An antibody Fv against a Streptomyces isochorismatase

The starting design was an antibody Fv modelled against Streptomyces isochorismatase, possibly a single domain of it, with both variable domains touching the target.

Target sequence: MAMTLAQLRNDVADVLGEDPADIPDDENLVDYGLDSVRLMSLAGRWNRDHGIEVAVTDLSEEPALEKWAVLLGVTG

Starting design: VH: QVQLQQPGAELVMPGASVKLSCKASGYTFTSYYIHWVKQRPGEGLEWIGEIFPRNGRTNDNQKFKGKATLTVDKSSSTAYMQLSSLTSEDSAVYYCARVGDILLKEPADDYWGQGTSVTVSS VL: DIQMTQSPSSLSASLGGKVTITCKASQDIYGFLAWYQHKPGKGPRLLIHYAGNLEPGIPSRFSGSGSGRDYSFSISNLEPVDIATYYCLQGILLYTFGAGTKLELK

Modelled complex:
């Protein structure tokens, strides 16, 4: 099942303990508490819920919502 | 320059609590996790937990559940660890640290306090 | 929970020699492993992150390698300044230090 941008945003907000509206599209998520633990949690969730296979190292290269949307093939 | 300042020593009574401080300077306090690490005399390092000052979210080693409570005061750029129900097993040096994100950035920017020596009197 | 098994617990080695310390994780940690040096009276010092990436200012005689569950750390051309305790740290599922390796010179 394809993941939507809203689902991406909600998942990220959930693991960071933030309101989805407070997560910027273009800023480095490390400034919002992203770390290896949260990356592993997200990757696992996305594999289980959407069948997505993504390397944690690919997510860590440019950790921003807009970059992840492209990497994961998310649309509107 | 990044600094994490800790008091040098605390002498406390068994059964009491102590609140250890870690005052940060030289960087944006809310943007980095603060970690706490324990070392008993002659023993290795143990990770206690971490706190993200922006939102106060913690992740804790289950071994220290009920023993250590992590908090921050953003207005003073200070992280705290409260140790409760002190016993001789809690006599140790406690470090606070801004551990670099070993995942996302290279090189990692690690900064450590000098440690607080806690002695629980017997 | 990830356990880190660090070996050996202590080492004696000669000046100019080489030592190797190992850490084994209880599950795959994908290279998210750091090596620290710790001397009495000082905070720990990060030497290597991501299994093999030397931190700035750390001499090239320090090295790290490994993948999966199995990681190694080596010091070549040992100097007196290298007397310390060394720790691995995994960072993929919370944080776990290895038990440490005390290095002494003969």
């Amino acid at each position: 099942m394809a993941m939507t941008l809203a689902q991406l945003r909600n998942d990220v907000a959930d693991v960071l303990g933030e309101d989805p509206a407070d997560i910027p599209d273009d800023e480095n998520l490390v400034d919002y508490g992203l770390d290896s633990v949260r990356l592993m949690s997200l990757a696992g969730r996305w594999n289980r819920d959407h069948g997505i296979e993504v390397a944690v190292t690919d997510l860590s290269e440019e950790p921003a919502l807009e970059k992840w949307a492209v990497l994961l093939g998310v649309t509107g | 320059q990044v600094q994490l300042q800790q008091p040098g020593a605390e002498l406390v009574m068994p059964g009491a609590s102590v609140k250890l401080s870690c005052k940060a300077s030289g960087y944006t306090f809310t943007s980095y996790y603060i970690h706490w690490v324990k070392q008993r005399p002659g023993e290795g390092l143990e990770w206690i937990g971490e706190i993200f000052p922006r939102n106060g979210r913690t992740n804790d080693n289950q071994k220290f559940k009920g023993k250590a409570t992590l908090t921050v005061d953003k207005s003073s750029s200070t992280a705290y660890m409260q140790l409760s129900s002190l016993t001789s097993e809690d006599s140790a040096v406690y470090y606070c640290a801004r551990v670099g994100d070993i995942l996302l950035k290279e090189p990692a920017d690690d900064y450590w306090g000098q440690g607080t020596s806690v002695t629980v009197s017997s | 929970d990830i356990q880190m098994t660090q070996s050996p617990s202590s080492l004696s080695a000669s000046l100019g020699g080489k030592v190797t310390i190992t850490c084994k994780a209880s599950q795959d940690i994908y290279g998210f492993l750091a090596w620290y040096q710790h001397k009495p009276g000082k905070g720990p010092r990060l030497l290597i992150h991501y299994a093999g990436n030397l931190e700035p200012g750390i001499p090239s005689r320090f090295s790290g390698s490994g993948s999966g569950r199995d990681y190694s750390f080596s010091i070549s051309n040992l100097e007196p300044v290298d007397i310390a305790t060394y720790y691995c740290l995994q960072g993929i599922l919370l944080y776990t230090f290895g038990a440490g390796t005390k290095l002494e010179l003969k």

All structures and effects reported here were computed, not measured. Numbering runs sequentially along each chain. Binder residues are marked VH or VL, and unmarked residues belong to the target.

VH Tyr33 and VH Phe52 lay against the target's loop around Gly33, while VH Glu50 and VH Arg54 formed salt bridges with Arg38 and Glu18, respectively. From CDR-H3, VH Leu103 reached Ser36 and Val56, and VH Leu104 reached Val30 and Ser60. CDR-L3 ran along the helix carrying Ser36, Val37 and Met40. Each variant was built on the best design so far, called the working design.

The binder bearing VH Leu103Phe and VL Ile92Leu was predicted to outperform the starting design and became the working design. VH Phe103 traded the leucine's contacts for Val30, Asp35, Leu39 and Ser60, including a backbone hydrogen bond with Ser60. VL Leu92 kept Met40 and added a backbone hydrogen bond with Ser36. The larger ring plausibly filled a partly hydrophobic patch better, though either edit could have contributed.

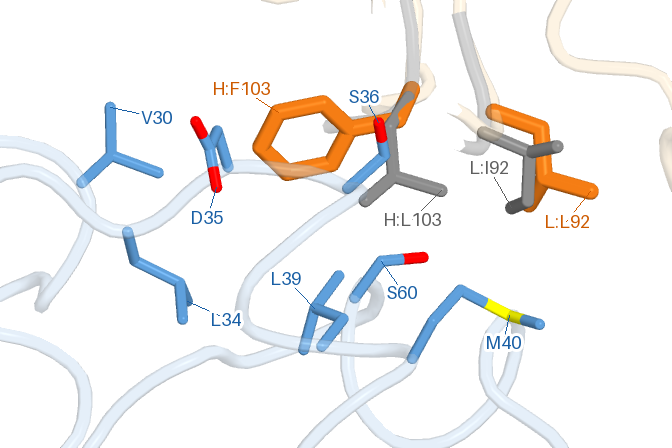
VH Leu103Phe and VL Ile92Leu near Val30, Leu39, Met40 and Ser60, with old side chains gray, new ones orange and target residues blue. Dashes in these pictures mark polar contacts in a single prediction; the text counts only contacts that most of the models share.

Next came VH Phe103Thr with VL Tyr50Asn. Predicted affinity was lowered, and the pair was dropped. No reliable pose emerged. VL Tyr50 in CDR-L2 had only grazed Thr57, so the likelier cause was replacing the well-packed ring with a small, polar threonine.

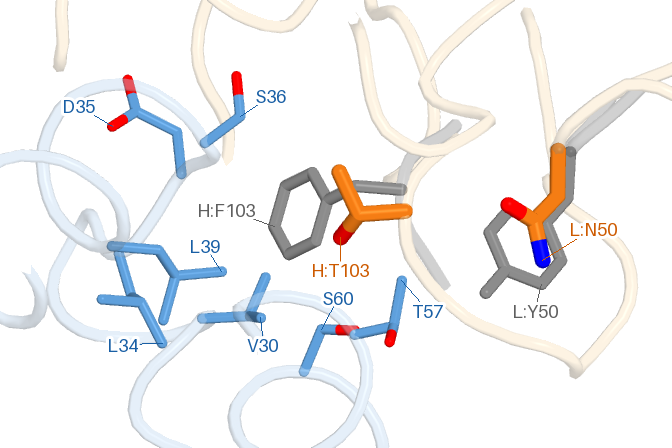
VH Phe103Thr and VL Tyr50Asn with Val30, Leu39, Thr57 and Ser60.

For VH Tyr33Ala, VL Phe32Tyr and VL Leu92Asp, the model indicated severely impaired binding, and the working design stayed. The complex could not be placed with confidence. The edits removed a ring from Gly33 and Asp35, added a hydroxyl to the ring against Ser36, Val56 and Thr57, and put a charge where leucine had met Met40. Any of these might have hurt.

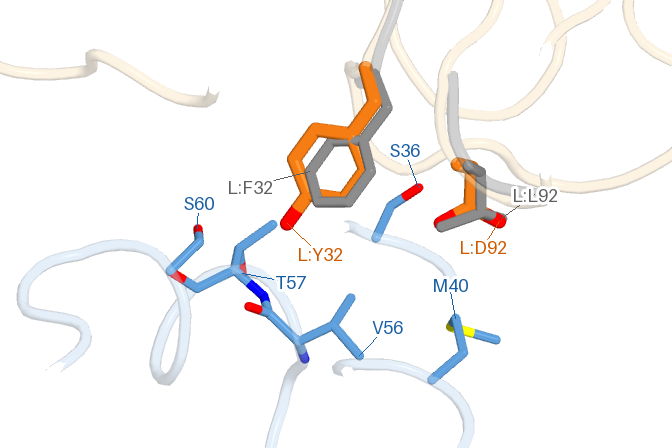
VL Phe32Tyr and VL Leu92Asp laid onto the earlier pose, beside Ser36, Met40, Val56 and Thr57.

The variant carrying VH Asp101Asn, VL Leu93Ala and VL Leu94Ser was predicted to perform much like the working design and was not kept. VH Asn101 rested on Val30 as the aspartate had. The two CDR-L3 leucines had only brushed the helix around Val37, which may explain why shortening them was tolerated.

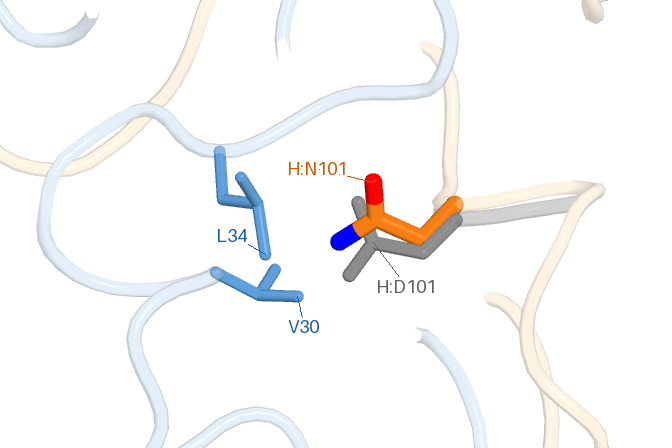
VH Asp101Asn beside Val30 and Leu34.

With VL Tyr30Leu alone, predicted affinity rose, and the edit was carried forward. Both side chains at this CDR-L1 position made only glancing contact with Val56 and Thr57. A smaller aliphatic group may suit the edge of that helix, but the contacts did not explain the gain.

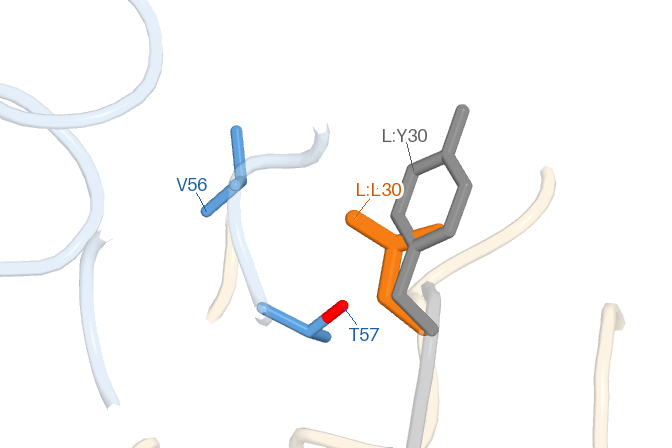
VL Tyr30Leu beside Val56 and Thr57.

Modelling VH Ser31Thr, VH Tyr33Phe and VH Asp101Asn gave improved binding, and all three were kept. In CDR-H1, VH Thr31 settled against Asp31, which the serine had hardly reached. VH Phe33 stayed on Gly33 but gave up the tyrosine's hydrogen bonds to Gly33 and Asp35. Asp35 instead gained a salt bridge from VH Arg57 and a hydrogen bond from VH Asn59, so the hydroxyl appeared dispensable. VH Asn101 remained on Val30.

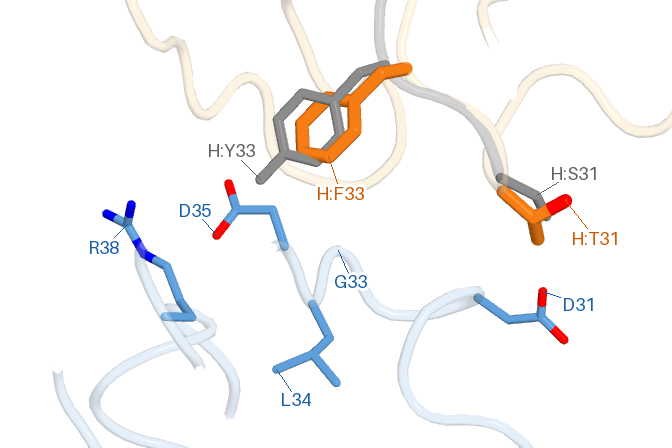
VH Tyr33Phe and VH Ser31Thr with Asp31, Gly33, Asp35 and Arg38.

The binder with VH Val99Met, VL Gly31Asn and VL Asn53Ile outperformed the working design in the prediction and replaced it. None of these positions, in CDR-H3, CDR-L1 and CDR-L2, touched the target consistently before or after. An effect on loop shape is conceivable, but the contacts offered no explanation.

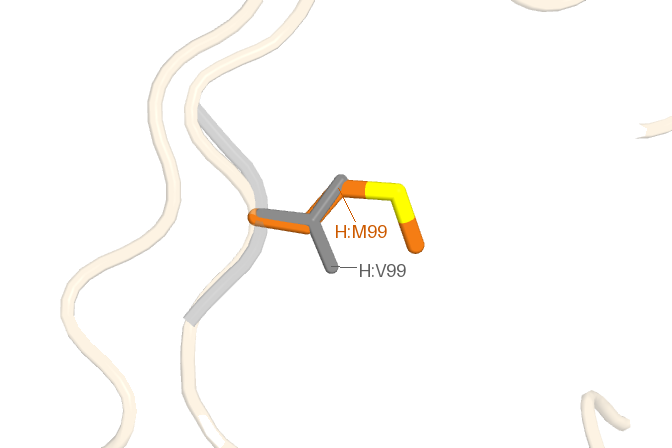
VH Val99Met, with no target residue close enough to be drawn.

Then came VH Lys105Gly with VL Leu92Asp. Expected affinity fell steeply, and neither edit was kept. The model found no dependable pose. Glycine could not supply the salt bridge that VH Lys105 had made from CDR-H3 to Glu61, and aspartate again replaced the leucine against Met40. Both variants containing VL Asp92 had fared badly, suggesting a poor place for a carboxylate, although it was never tested alone.

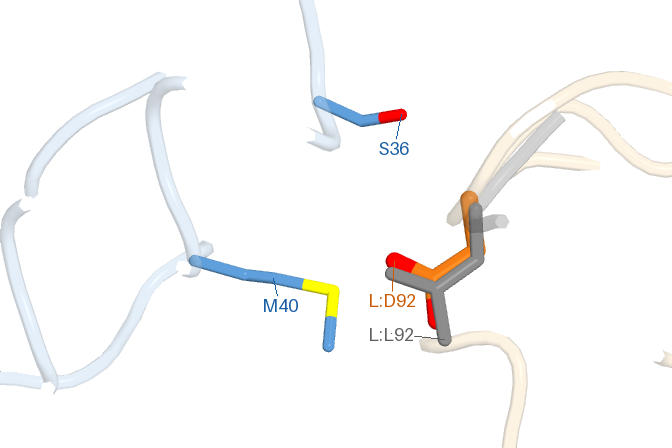
VL Leu92Asp laid onto the earlier pose, beside Ser36 and Met40.

For VH Thr31Arg, VH Ile102Leu, VL Glu55Gln and VL Tyr95Ser, computed binding improved, and this became the working design. VH Arg31 only skimmed Val30 and Asp31, where threonine had rested on Asp31, and the other three positions made no lasting contact. VH Phe103 gained packing with Leu34 and Ser60 as VH Leu104 lost it with Ser60. A reseated CDR-H3, or more positive charge facing an acidic target, could have helped.

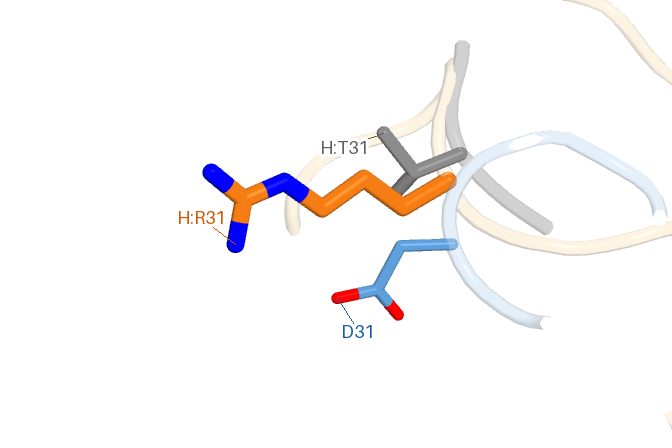
VH Thr31Arg beside Asp31.

The binder bearing VH Phe33Ile, VH Asn59Lys and VL Leu92Ile was predicted to fall far short of the working design and was discarded. VH Ile33 lost the ring's hold on Gly33 and Asp35. VH Lys59 exchanged hydrogen bonds with Asp35 and Arg38 for a salt bridge to Asp35, and VH Asn55 lost its bonds to Leu16 and Glu18. VL Ile92 preserved the leucine's contacts, which pointed toward the VH edits.

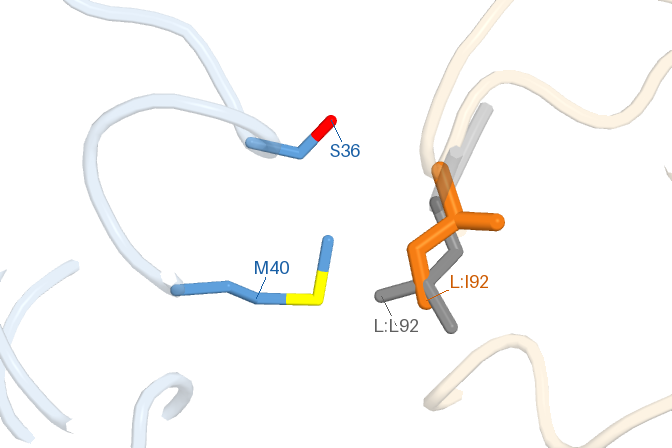
VL Leu92Ile beside Ser36 and Met40.

With VH Phe33Arg, VH Asn55Asp, VH Arg57Ala and VH Leu104Tyr, predicted affinity dropped sharply, so the working design stood. VH Arg33 bonded to Gly33 and paired with Asp35 but sat near the like charge of Arg38. VH Asp55 lost the hydrogen bonds to Leu16 and Glu18, and VH Ala57 gave up Gly33, Asp35 and Arg38. VH Tyr104 engaged Asn28, Val30 and Pro63 more closely than the leucine had, but this seemingly could not offset the disrupted CDR-H2 network.

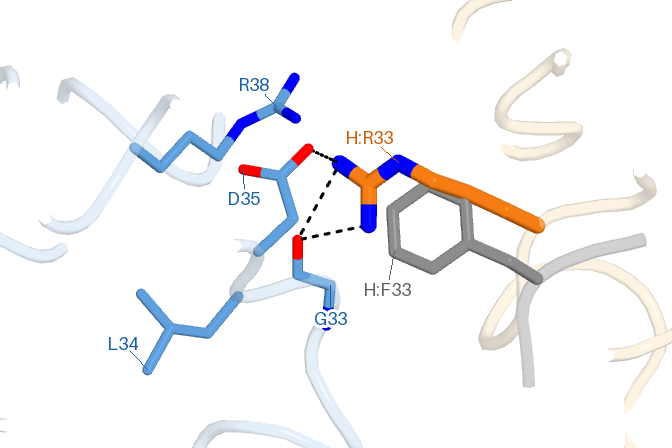
VH Phe33Arg with Gly33, Leu34, Asp35 and Arg38.

Modelling VH Arg54Lys, VH Phe103Thr and VL Phe32Gly gave greatly impaired binding, and the set was rejected. No trustworthy pose remained. Lysine kept the charge that had paired with Glu18, but lacked the flat guanidinium group suited to lying against Tyr32. Probably more serious was losing two rings at once, one from the Val30 and Leu39 patch and one from Ser36, Val56 and Thr57.

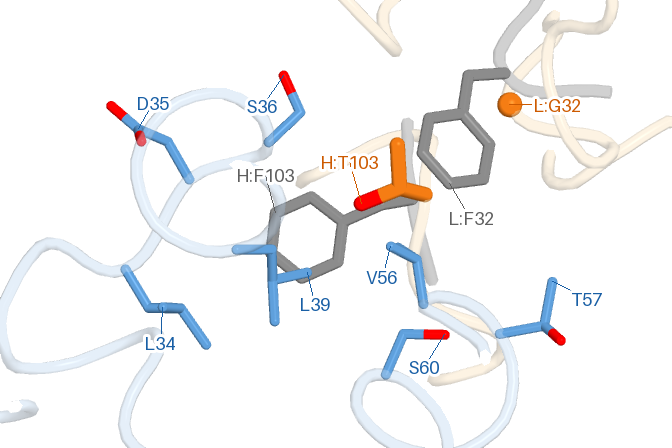
VH Phe103Thr and VL Phe32Gly laid out with Ser36, Leu39, Val56, Thr57 and Ser60.

The variant with VH Glu50Gln, VH Leu104Phe and VL Leu93Lys performed far below the working design in the prediction and was set aside. VH Gln50 removed a like charge near Asp35, VL Lys93 still lay on Met40, and VH Phe104 went from the leucine's light touch to packing against Val30, Leu34, Leu39, Ser60 and Pro63. VL Phe32 lost Thr57, but these contacts hardly accounted for so large a decline. More contact did not mean a better design.

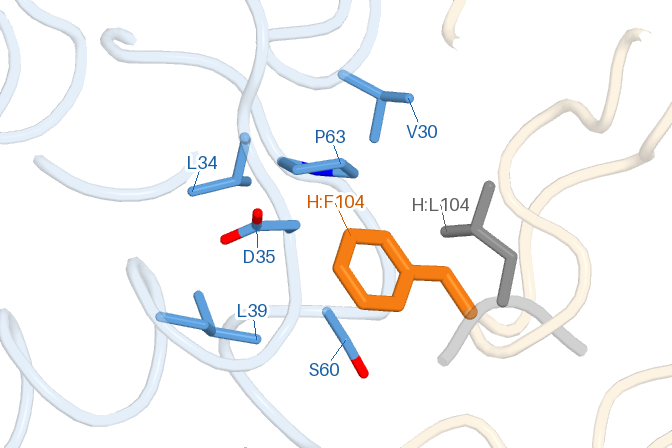
VH Leu104Phe with Val30, Leu34, Leu39, Ser60 and Pro63.

VL Gly91Met was tried alone. It lowered the predicted affinity and was not kept. The backbone hydrogen bond with Ser36 survived, but the new side chain found no target contact, and VL Phe32 again lost Thr57. Glycine may leave room that the neighbouring loops need.

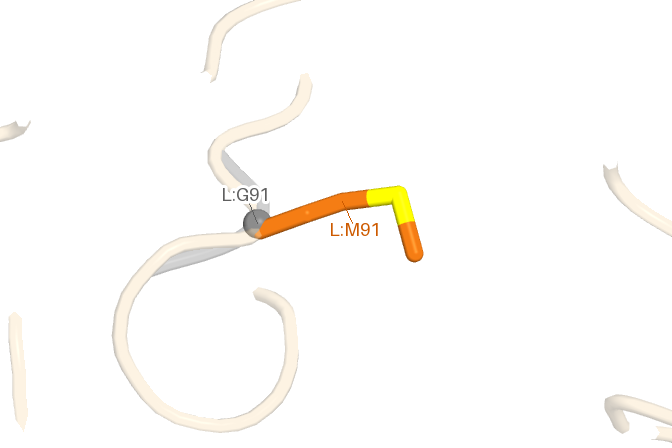
VL Gly91Met, with no target residue close enough to be drawn.

For VH Phe103Trp, VL Gly91Pro and VL Leu92Thr, the model indicated much weaker binding, and the working design was retained. VH Trp103 covered the same residues as phenylalanine but lost the backbone hydrogen bond with Ser60, while the salt bridge from VH Arg57 to Asp35 disappeared. Both VL positions kept their bonds to Ser36, and VL Thr92 stayed on Met40 and added a backbone bond to Val37. An oversized ring or a stiffened CDR-L3 might have been responsible.

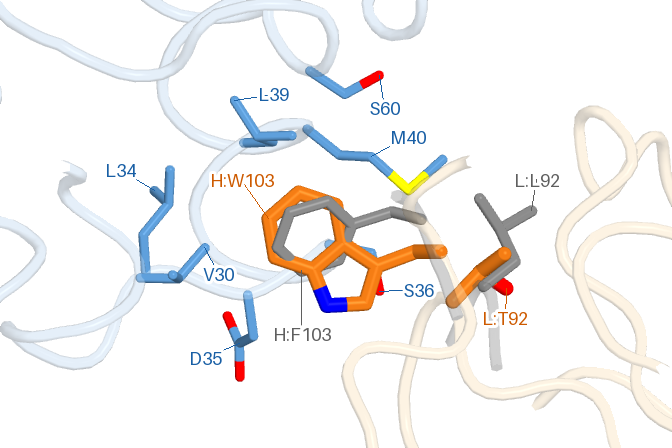
VH Phe103Trp and VL Leu92Thr with Val30, Ser36, Leu39, Met40 and Ser60.

The binder bearing VH Arg31Phe, VH Phe52Ser and VH Phe103Asn was predicted to do far worse than the working design and was dropped. Its pose was too uncertain to interpret. VH Arg31 had been peripheral, so the likelier losses were the ring of VH Phe52 on Tyr32 and Gly33 and the extensive packing of VH Phe103, both replaced by small polar groups.

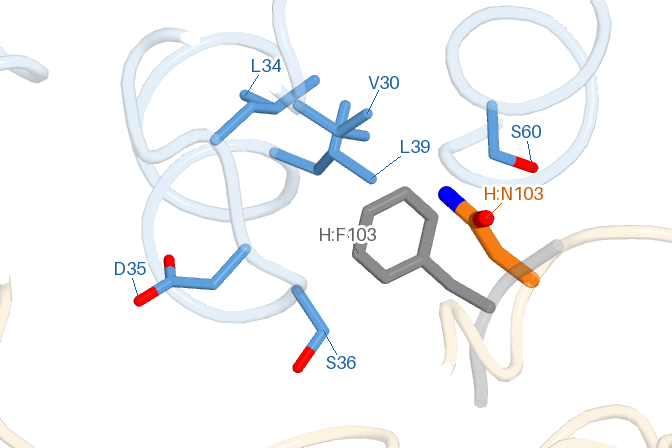
VH Phe103Asn laid onto the earlier pose, with Val30, Leu34, Leu39 and Ser60.

The best design overall was therefore the one completed by VH Thr31Arg, VH Ile102Leu, VL Glu55Gln and VL Tyr95Ser. It was predicted to bind far better than the start, with a confidently modelled interface.

Final design: VH: QVQLQQPGAELVMPGASVKLSCKASGYTFTRYFIHWVKQRPGEGLEWIGEIFPRNGRTNDNQKFKGKATLTVDKSSSTAYMQLSSLTSEDSAVYYCARMGNLFLKEPADDYWGQGTSVTVSS VL: DIQMTQSPSSLSASLGGKVTITCKASQDILNFLAWYQHKPGKGPRLLIHYAGILQPGIPSRFSGSGSGRDYSFSISNLEPVDIATYYCLQGLLLSTFGAGTKLELK

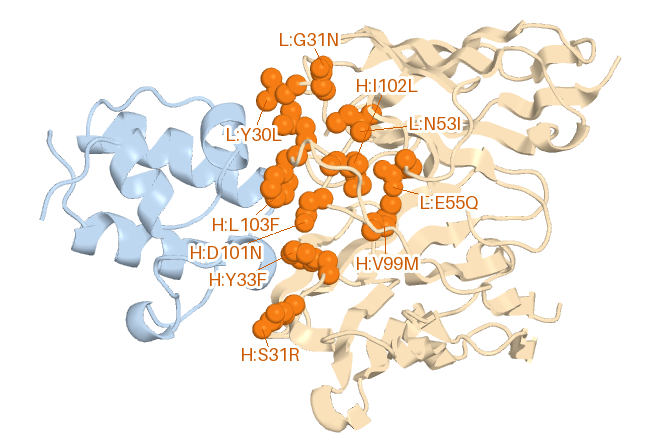
The whole final complex, with the target pale blue, the binder pale orange and side chains that differ from the start as orange spheres.

The predictions favor a binder that lays aromatic rings on and around the target's Val30 to Met40 segment. VH 103 appears to want phenylalanine against Val30, Leu34, Leu39 and Ser60, since every variant replacing it with threonine, asparagine or tryptophan did worse, though always alongside other edits. Rings also suit VH 33 and VH 52 over Gly33, and VL 32 against Ser36, Val56 and Thr57. Near Ser36 and Met40, the preference is for glycine at VL 91 and an aliphatic residue such as leucine at VL 92, with leucine over tyrosine at VL 30 beside Val56.

Around this core, the predictions favor keeping partners for the target's acids: VH Arg54 and VH Asn55 for Glu18, VH Arg57 and VH Asn59 for Asp35, and VH Lys105 for Glu61. They argue against shrinking the rings, adding bulk at VL 91, placing an acid at VL 92, or pursuing extra contact with an aromatic at VH 104. Only the preferences at VL 30 and VL 91 rest on single edits, and the others are inferred from combinations and modelled contacts.